Engineer: The target is an IPExxxVDY family protein from Flavobacterium. Its site mixes aromatic and aliphatic side chains with charged ones, so a nanobody has to cover greasy surface while leaving polar groups with partners or water.

The target sequence is: MCTLQILNRTNNGLLFFCQHSALYNLSFNNLTFNFDTTEFDRFRVYLNSIDSDYWEKEYENSIYEKKIPIPTLQNNFIILLNRYELEELKILVDFSHRARLLAPEEINYKMIYN

The starting nanobody, our first working design, is: QVQLVESGGGVVQPGRSLRLSCAASGFTFRVLNMGWYRQAPGKQRELVARINIAYEIPNYADSVKGRFTISRDNSKNTMYLQMNSLKPEDTAVYYCAANELDPDILLKLHWGQGTQVTVSS

Modelled complex:
């Protein structure tokens, strides 16, 4: 049986680790990733290296509303984010000193009924 | 804007090694992955090896695993394919390829001109 360790949570995301499988499970909006430790570390490093201003300027006139590309391990699959989504995702994967659920009052997102 | 030039092909005997090079120019942070493809006469072009620039994790076709190694030298903007234990079935034109994030079409695939590798007695 996998004992799950919740590592972080944001308004649109959840990160947890299964010690038995040694997999990071990252949910963000409509996406779910299963990373081994190496993949997760590389993903986190890549996210922190992204220059949002560069991508937004370079893609200013593109047909795509979200300008910041996040590559995947699939050669024909790219995730597009805006800068707010990228910043939330970076917070989600940065758990180095916190392995806890955030209380609702610590996440001050206004719920917008869809 | 990205241009790719392969080199290092030739004729070798089975069991020998070759190292292919792909010199990239116009290289930008917009390149998401690079790889090697090959096409034998009468066959479709197939993936040989690919490396994702962001994750730095190589991926290989089953037919070359354990024999071929893809690598990059960022200081020279050059990608390599080390091909060991070559077999006659490795005979093909080898192409360097790069996927670029292009502002207009999102993904744009760039190809080199190809370099011939022939493995025969």
């Amino acid at each position: 049986m996998c004992t799950l360790q919740i590592l972080n949570r944001t308004n649109n995301g959840l990160l947890f680790f299964c010690q038995h499988s040694a997999l990071y499970n990252l949910s963000f909006n409509n996406l779910t990733f299963n990373f081994d430790t190496t993949e997760f570390d590389r993903f986190r490093v890549y996210l922190n290296s992204i220059d949002s201003d560069y991508w937004e300027k370079e893609y200013e006139n593109s047909i795509y509303e979200k300008k910041i590309p996040i590559p995947t391990l699939q050669n024909n699959f790219i995730i597009l984010l805006n800068r707010y989504e990228l910043e939330e995702l970076k917070i989600l994967v940065d758990f180095s000193h916190r392995a806890r659920l955030l209380a609702p009052e610590e996440i001050n997102y206004k719920m917008i009924y869809n | 804007q990205v241009q790719l030039v392969e080199s290092g092909g030739g004729v070798v005997q089975p069991g020998r090694s070759l190292r292919l090079s792909c010199a990239a120019s116009g290289f930008t942070f917009r390149v998401l992955n690079m790889g090697w493809y090959r096409q034998a006469p009468g066959k479709q072009r197939e993936l040989v090896a690919r490396i994702n620039i962001a994750y730095e994790i190589p991926n290989y076709a089953d037919s070359v695993k354990g024999r071929f190694t893809i690598s990059r030298d960022n200081s020279k903007n050059t990608m390599y394919l080390q091909m060991n234990s070559l077999k006659p079935e490795d005979t093909a034109v080898y192409y360097c390829a790069a996927n670029e994030l292009d502002p207009d079409i999102l993904l744009k695939l760039h190809w080199g001109q190809g370099t011939q590798v022939t493995v025969s007695s």

Analyst: Every structure and outcome here is a computed prediction, with no lab measurement behind it. Numbering runs sequentially along each chain, not by an antibody scheme.

Engineer: The first trial is Y55L, in CDR2. Binder Tyr55 lies against target Phe43, Thr72 and Leu73 and hydrogen-bonds to the Pro71 backbone. What does leucine do?

Analyst: It is predicted to be harmful and is not kept. No reliable pose emerges, but leucine lacks both the ring and the hydroxyl, so hydrophobicity alone seems insufficient.

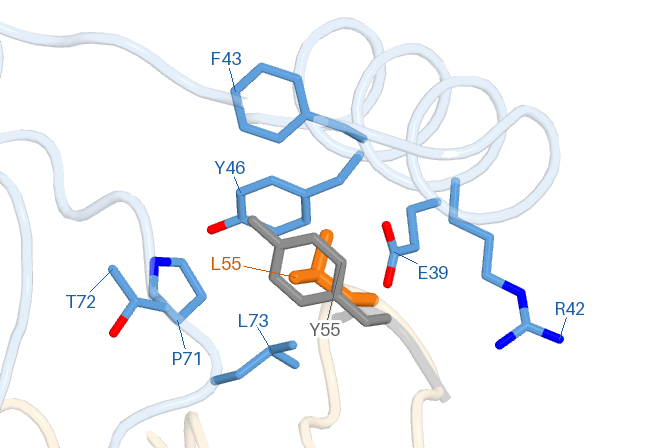
Y55L, with the old side chain gray, the new one orange and target residues, including Phe43, Pro71 and Leu73, blue. In every panel, a dashed line is a polar contact in that particular model; the text follows the consensus of the predictions, so the two can differ.

Engineer: What about Y55V, replacing the same ring and hydrogen bond?

Analyst: Valine is also predicted to be harmful, so tyrosine stays. The binder's placement is uncertain; a short, branched side chain probably cannot span the same surface.

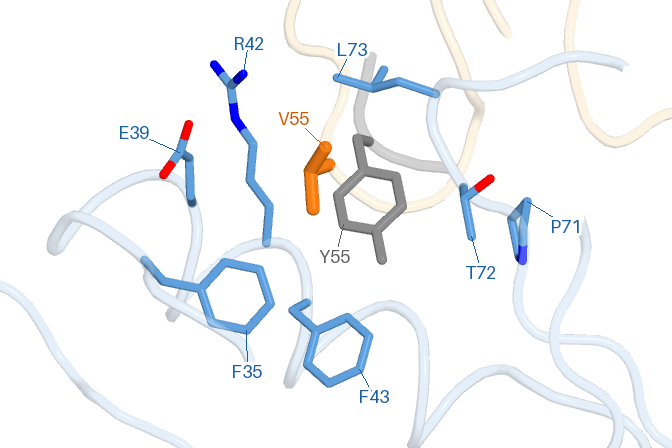
Y55V near target Phe43, Pro71, Thr72 and Leu73.

Engineer: Next come I57T, D102E and P103Y together. Binder Ile57 contacts target Glu39 and Leu73, while in CDR3 Asp102 grazes target Tyr59 and Pro103 rests on it.

Analyst: The set is predicted to be harmless, but without a gain it is not carried forward. Thr57 only brushes target Arg42 and Leu73, and Tyr103 skims target Tyr59, Asn61 and Ser62. Glu102 makes a backbone hydrogen bond to that tyrosine, and binder Ile105 gains packing. Gains and losses may cancel.

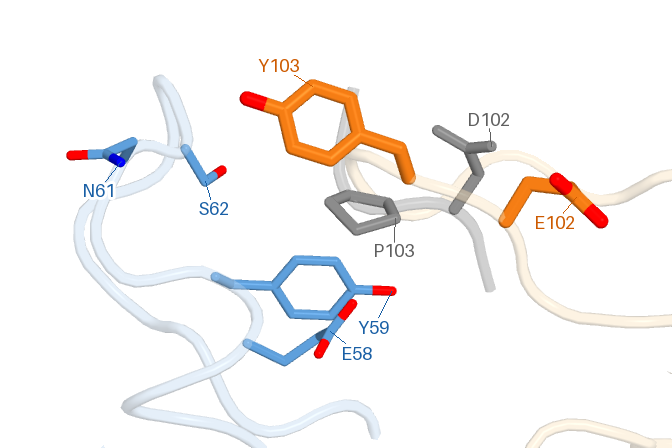
P103Y and D102E beside target Glu58, Tyr59, Asn61 and Ser62.

Engineer: And R50N, L101F and I105Y? Binder Arg50 meets target Asn75, Leu101 contacts target Trp55, Tyr59 and Pro69, and Ile105 has no stable partner.

Analyst: They are predicted to be neutral together, and none is kept. Phe101 additionally reaches target Ile78 and Leu80, Tyr105 covers target Tyr59, Ser62, Tyr64, Lys67 and Leu80, and Asn50 nearly loses its partner. Touching more residues need not improve a design.

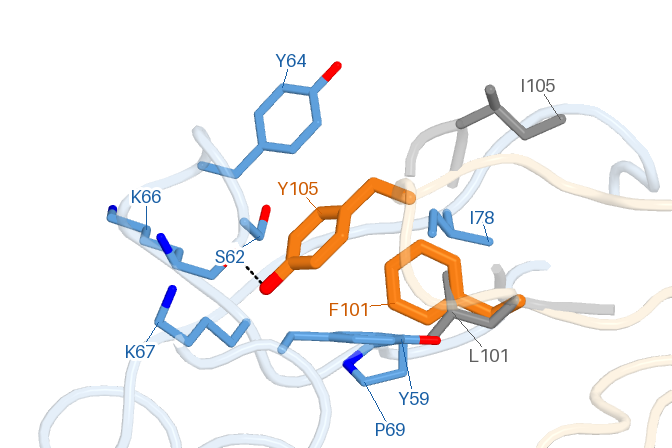
L101F and I105Y among target Tyr59, Tyr64, Pro69 and Ile78.

Engineer: Take R30D, A54V and Y55M. Binder Arg30, in CDR1, lies on target Tyr54 and Trp55 and pairs with Glu58. Binder Ala54 sits against target Tyr46 and Pro71, and Tyr55 has its ring contacts and hydrogen bond.

Analyst: This combination is predicted to be harmful and is dropped. It gives no dependable pose. Charge repulsion, crowding and loss of the ring are all plausible, but the trial cannot separate them.

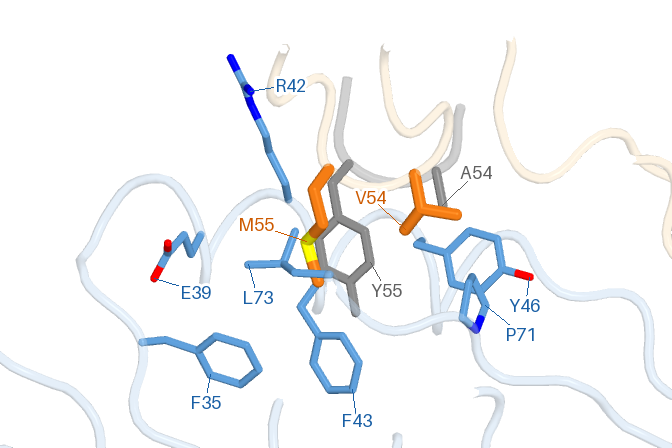
Y55M and A54V near target Phe43, Tyr46 and Pro71.

Engineer: How does E56Y fare? Binder Glu56 leans on target Arg42.

Analyst: The swap is predicted to be harmless, with no benefit, so glutamate stays. Tyrosine lies against the same arginine, suggesting that a negative charge is dispensable here.

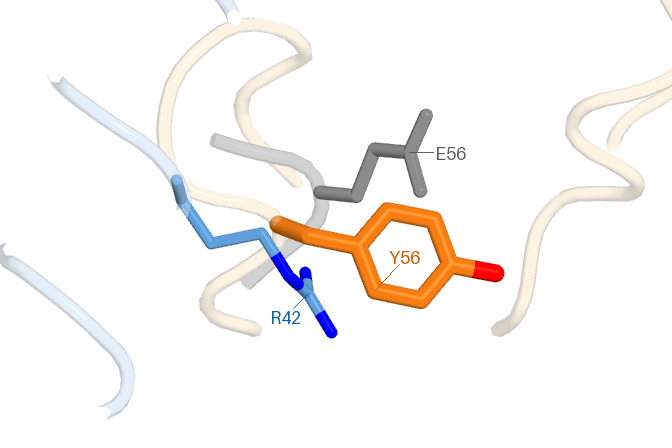
E56Y beside target Arg42.

Engineer: R50Q changes the CDR2 arginine that rests on target Asn75.

Analyst: No real difference is predicted, and arginine remains. Glutamine hydrogen-bonds to that asparagine, and binder Tyr55 picks up target Arg42. A new hydrogen bond may only repay the cost of displacing water.

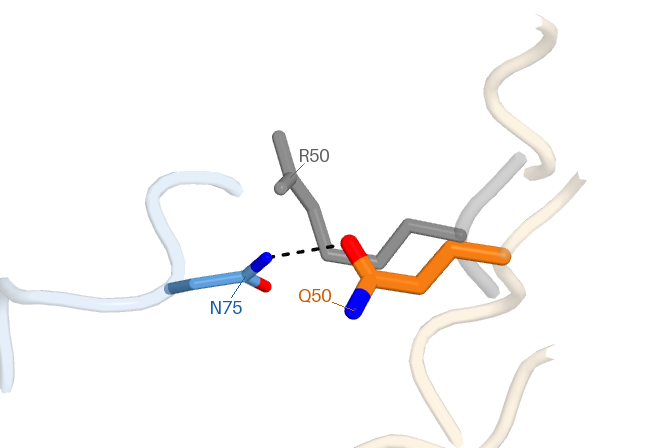
R50Q beside target Asn75.

Engineer: What of N99F? Binder Asn99, in CDR3, has no lasting target contact.

Analyst: It is predicted to be neutral and is set aside. Phenylalanine finds no steady partner either, which probably explains the tolerance. Elsewhere, binder Tyr55 gains target Arg42 and Tyr46, while binder Leu101 loses target Trp55.

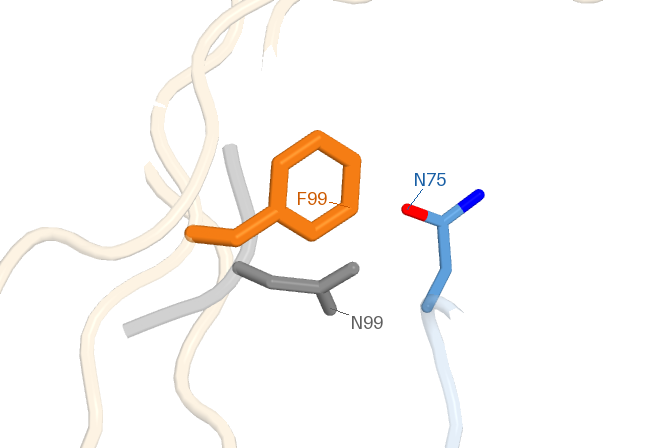
N99F near target Asn75.

Engineer: L106F replaces a CDR3 leucine that touches target Tyr64.

Analyst: That is predicted to be harmless, though it is not adopted. Phenylalanine holds no steady contact, so the leucine's packing seems to contribute little.

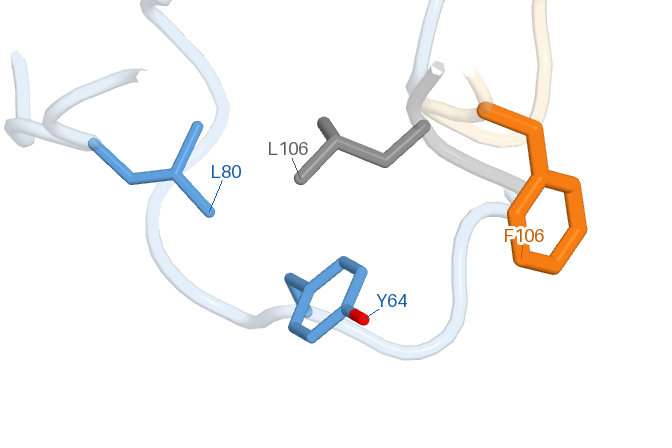
L106F near target Tyr64 and Leu80.

Engineer: Y55D puts an acid where the binder's ring meets target Phe43, Thr72 and Leu73. What follows?

Analyst: Aspartate is predicted to be harmful and is rejected. There is no trustworthy pose to inspect. Since leucine and valine also fall short, losing tyrosine's reach and hydroxyl is a likelier common cause than charge.

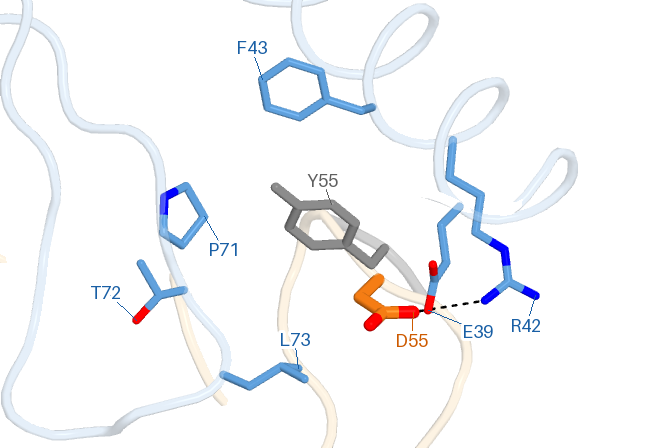
Y55D near target Glu39, Phe43, Pro71 and Leu73.

Engineer: And N33L, in CDR1, where the asparagine just brushes target Asn75?

Analyst: The prediction is neutral, leaving the working design unchanged. Leucine packs more fully on that residue, but a polar amide presumably offers little reward for a greasy neighbor.

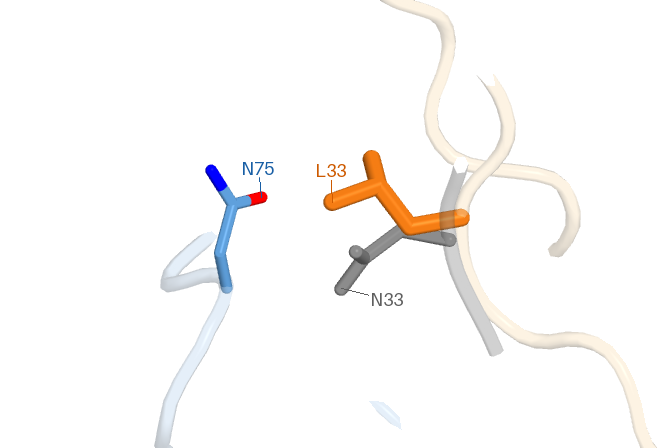
N33L beside target Asn75.

Engineer: Now T28A, P103M and L107I. Binder Thr28 has no steady contact, Pro103 rests on target Tyr59, and Leu107 skims target Asn75, Asn76 and Ile78.

Analyst: Together they are predicted to be helpful, and all three enter the working design. Met103 lies along target Glu58, Ile107 settles on target Asn76, and Ala28 stays free. Binder Ile105 gains target Tyr59 and Tyr64, and binder Asn33 hydrogen-bonds to target Asn75, though binder Leu101 loses target Trp55. CDR3 may sit better, but this trial credits no single mutation.

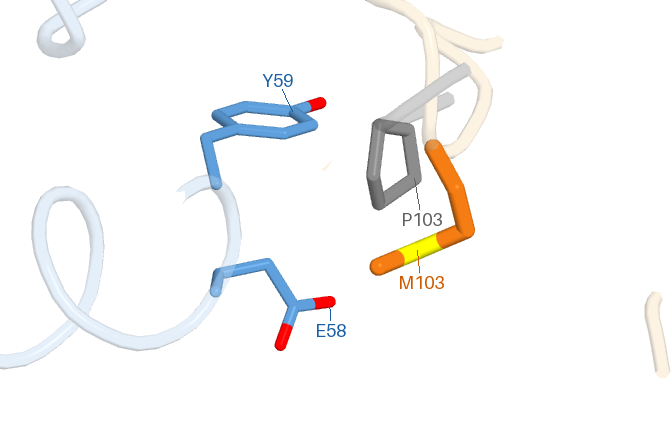
P103M beside target Glu58 and Tyr59.

Engineer: From there, M103Y replaces the methionine lying along target Glu58.

Analyst: Tyrosine is predicted to be harmless but no better, so methionine stays. It contacts the same glutamate, suggesting that either large side chain can supply the reach.

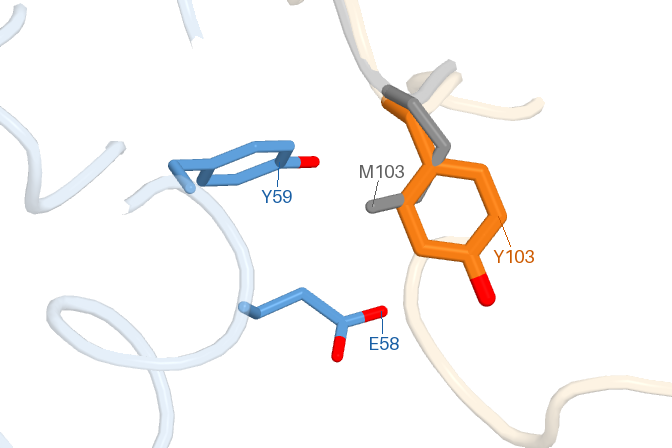
M103Y beside target Glu58 and Tyr59.

Engineer: What does N99L do? Binder Asn99 now lightly touches target Asn75.

Analyst: It is predicted to make little difference and is not retained. Leucine makes fuller contact there, but as at binder position 33, hydrophobic packing on this asparagine seems to earn little.

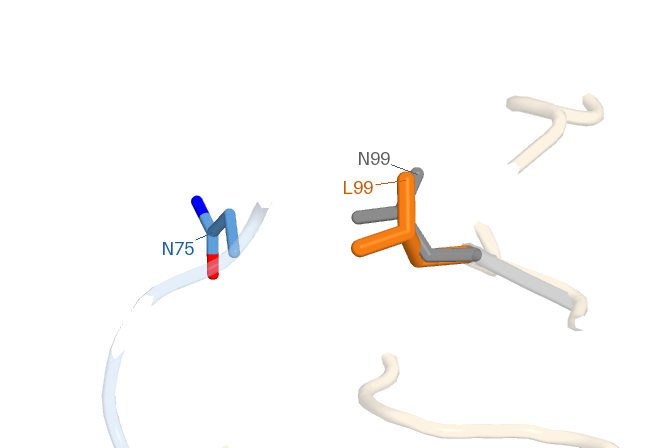
N99L beside target Asn75.

Engineer: Next is E56G. In the working design, binder Glu56 has both a salt bridge and a backbone hydrogen bond with target Arg42.

Analyst: Glycine is predicted to be helpful and joins the working design. The backbone bond survives, while the salt bridge goes, as does the bond from binder Asn33 to target Asn75. Those contacts do not explain a gain. Perhaps glycine permits a CDR2 backbone shape that is less comfortable for glutamate or tyrosine.

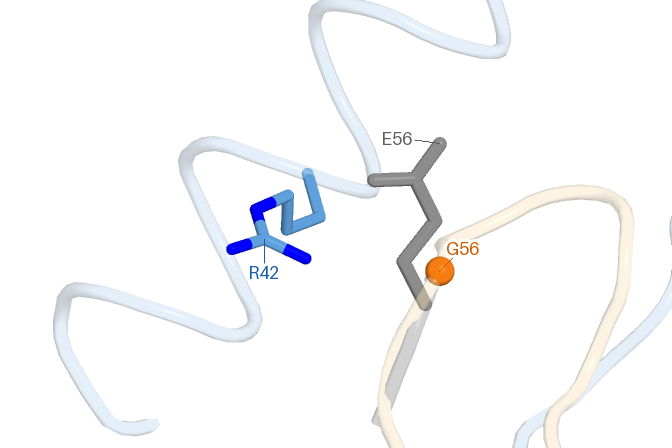
E56G beside target Arg42.

Engineer: Consider R30L, G56E and M103P. Binder Arg30 contacts target Trp55, Glu58 and Tyr59, with a salt bridge to the glutamate. Gly56 bonds through its backbone to target Arg42, and Met103 lies on target Glu58.

Analyst: The trio is predicted to be strongly harmful and is discarded. Leu30 meets target Trp55, Pro69 and Pro71, without the salt bridge. Glu56 pairs with target Arg42, and Pro103 only grazes target Tyr59 and Ser62. Binder Phe29 also moves from target Tyr54 and Trp55 to Tyr59, suggesting a shifted CDR1. Two mutations undo retained changes, so R30L cannot take the blame alone.

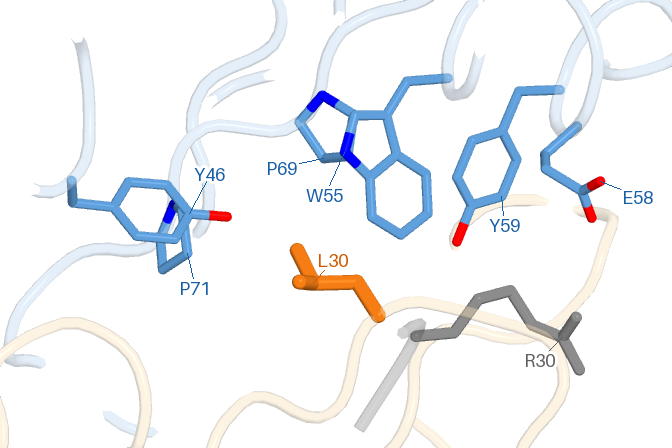
R30L among target Trp55, Glu58, Pro69 and Pro71.

Engineer: What about M103G alone, removing the side chain that lies on target Glu58?

Analyst: A large harmful effect is predicted, so methionine is retained. Glycine makes only glancing contact with target Tyr59. Given that tyrosine is tolerated, this position probably needs bulk, and glycine may also loosen the loop.

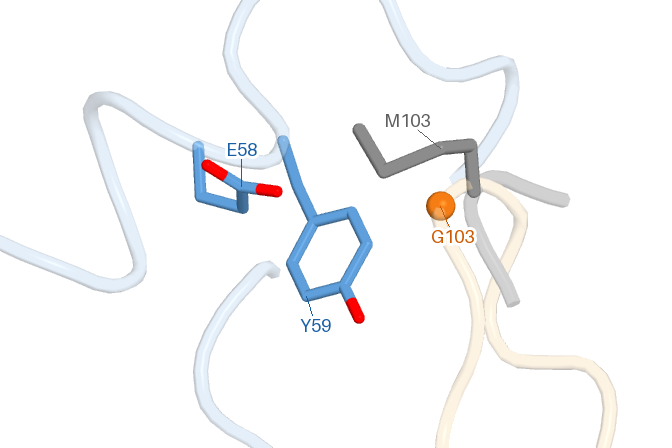
M103G near target Glu58 and Tyr59.

Engineer: I105T changes a CDR3 isoleucine that now sits against target Tyr59, Tyr64 and Leu80.

Analyst: It is predicted to be very harmful, and isoleucine stays. Threonine scarcely reaches target Tyr64. Binder Phe29, Asp102 and Met103 each lose a contact, although binder Leu101 and Leu106 each gain one. A smaller, polar side chain probably suits this hydrophobic patch poorly, unsettling its neighbors.

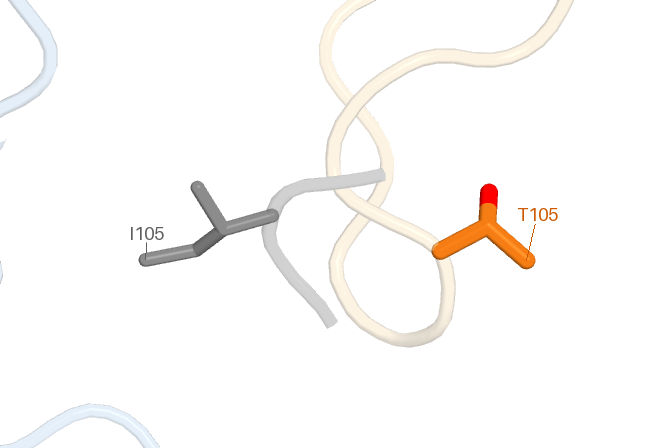
I105T, with the old binder overlaid on the new pose.

Engineer: And A28T, restoring threonine in CDR1 where the alanine has no stable target contact?

Analyst: This mutation is predicted to be helpful and is kept. Threonine has no steady partner either, and binder Tyr55 loses target Leu73, so the contacts offer no explanation. The result does suggest that the earlier three-part gain comes from its CDR3 mutations.

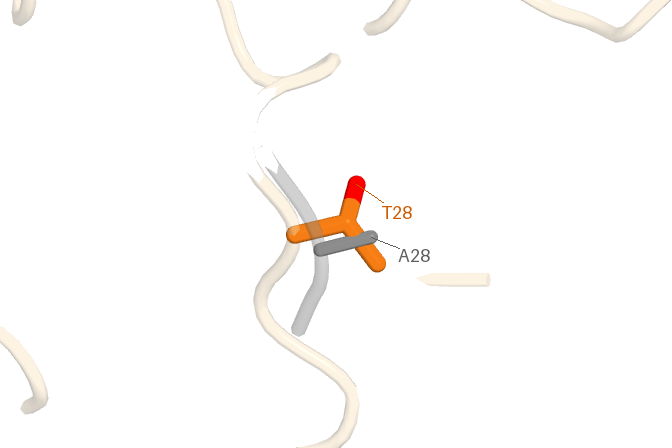
A28T, with no target residue close enough to be drawn.

Engineer: Which variant ranks highest overall?

Analyst: The one carrying E56G, P103M and L107I. It is predicted to be far better than the start, with a confidently modelled interface.

Its sequence is: QVQLVESGGGVVQPGRSLRLSCAASGFTFRVLNMGWYRQAPGKQRELVARINIAYGIPNYADSVKGRFTISRDNSKNTMYLQMNSLKPEDTAVYYCAANELDMDILIKLHWGQGTQVTVSS

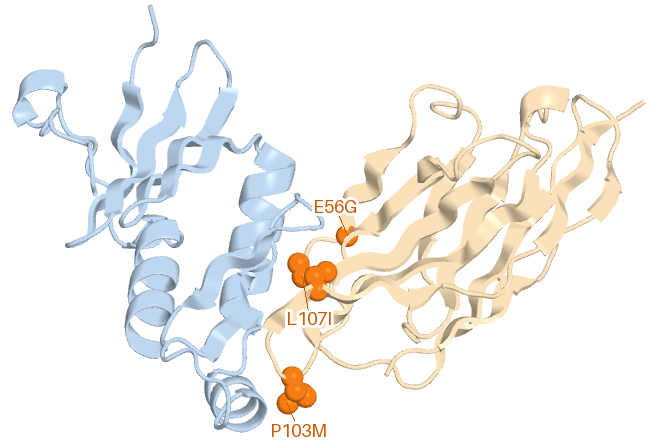
The whole final complex, with the target pale blue, the binder pale orange and side chains that differ from the start as orange spheres.

Engineer: So what does this target want from a binder?

Analyst: In CDR2, the predictions favor tyrosine at 55, packed among target Arg42, Phe43, Tyr46 and Thr72 and hydrogen-bonded to the Pro71 backbone, with glycine beside it at 56. In CDR3, they favor a large side chain at 103, methionine or tyrosine, against target Glu58, and a hydrophobic one such as isoleucine at 105, against target Tyr59, Tyr64 and Leu80. Threonine is preferred to alanine at binder position 28, for reasons that remain unclear.

Binder Phe29, Arg30, Leu32 and Leu101 cover further hydrophobic surface, with Arg30 also pairing with target Glu58, though no trial isolates their contributions or that of binder Ile107. Extra contact with target Asn75 brings no predicted gain. The changes to avoid in the binder, on these predictions, are leucine, valine or aspartate at 55, glycine at 103 and threonine at 105.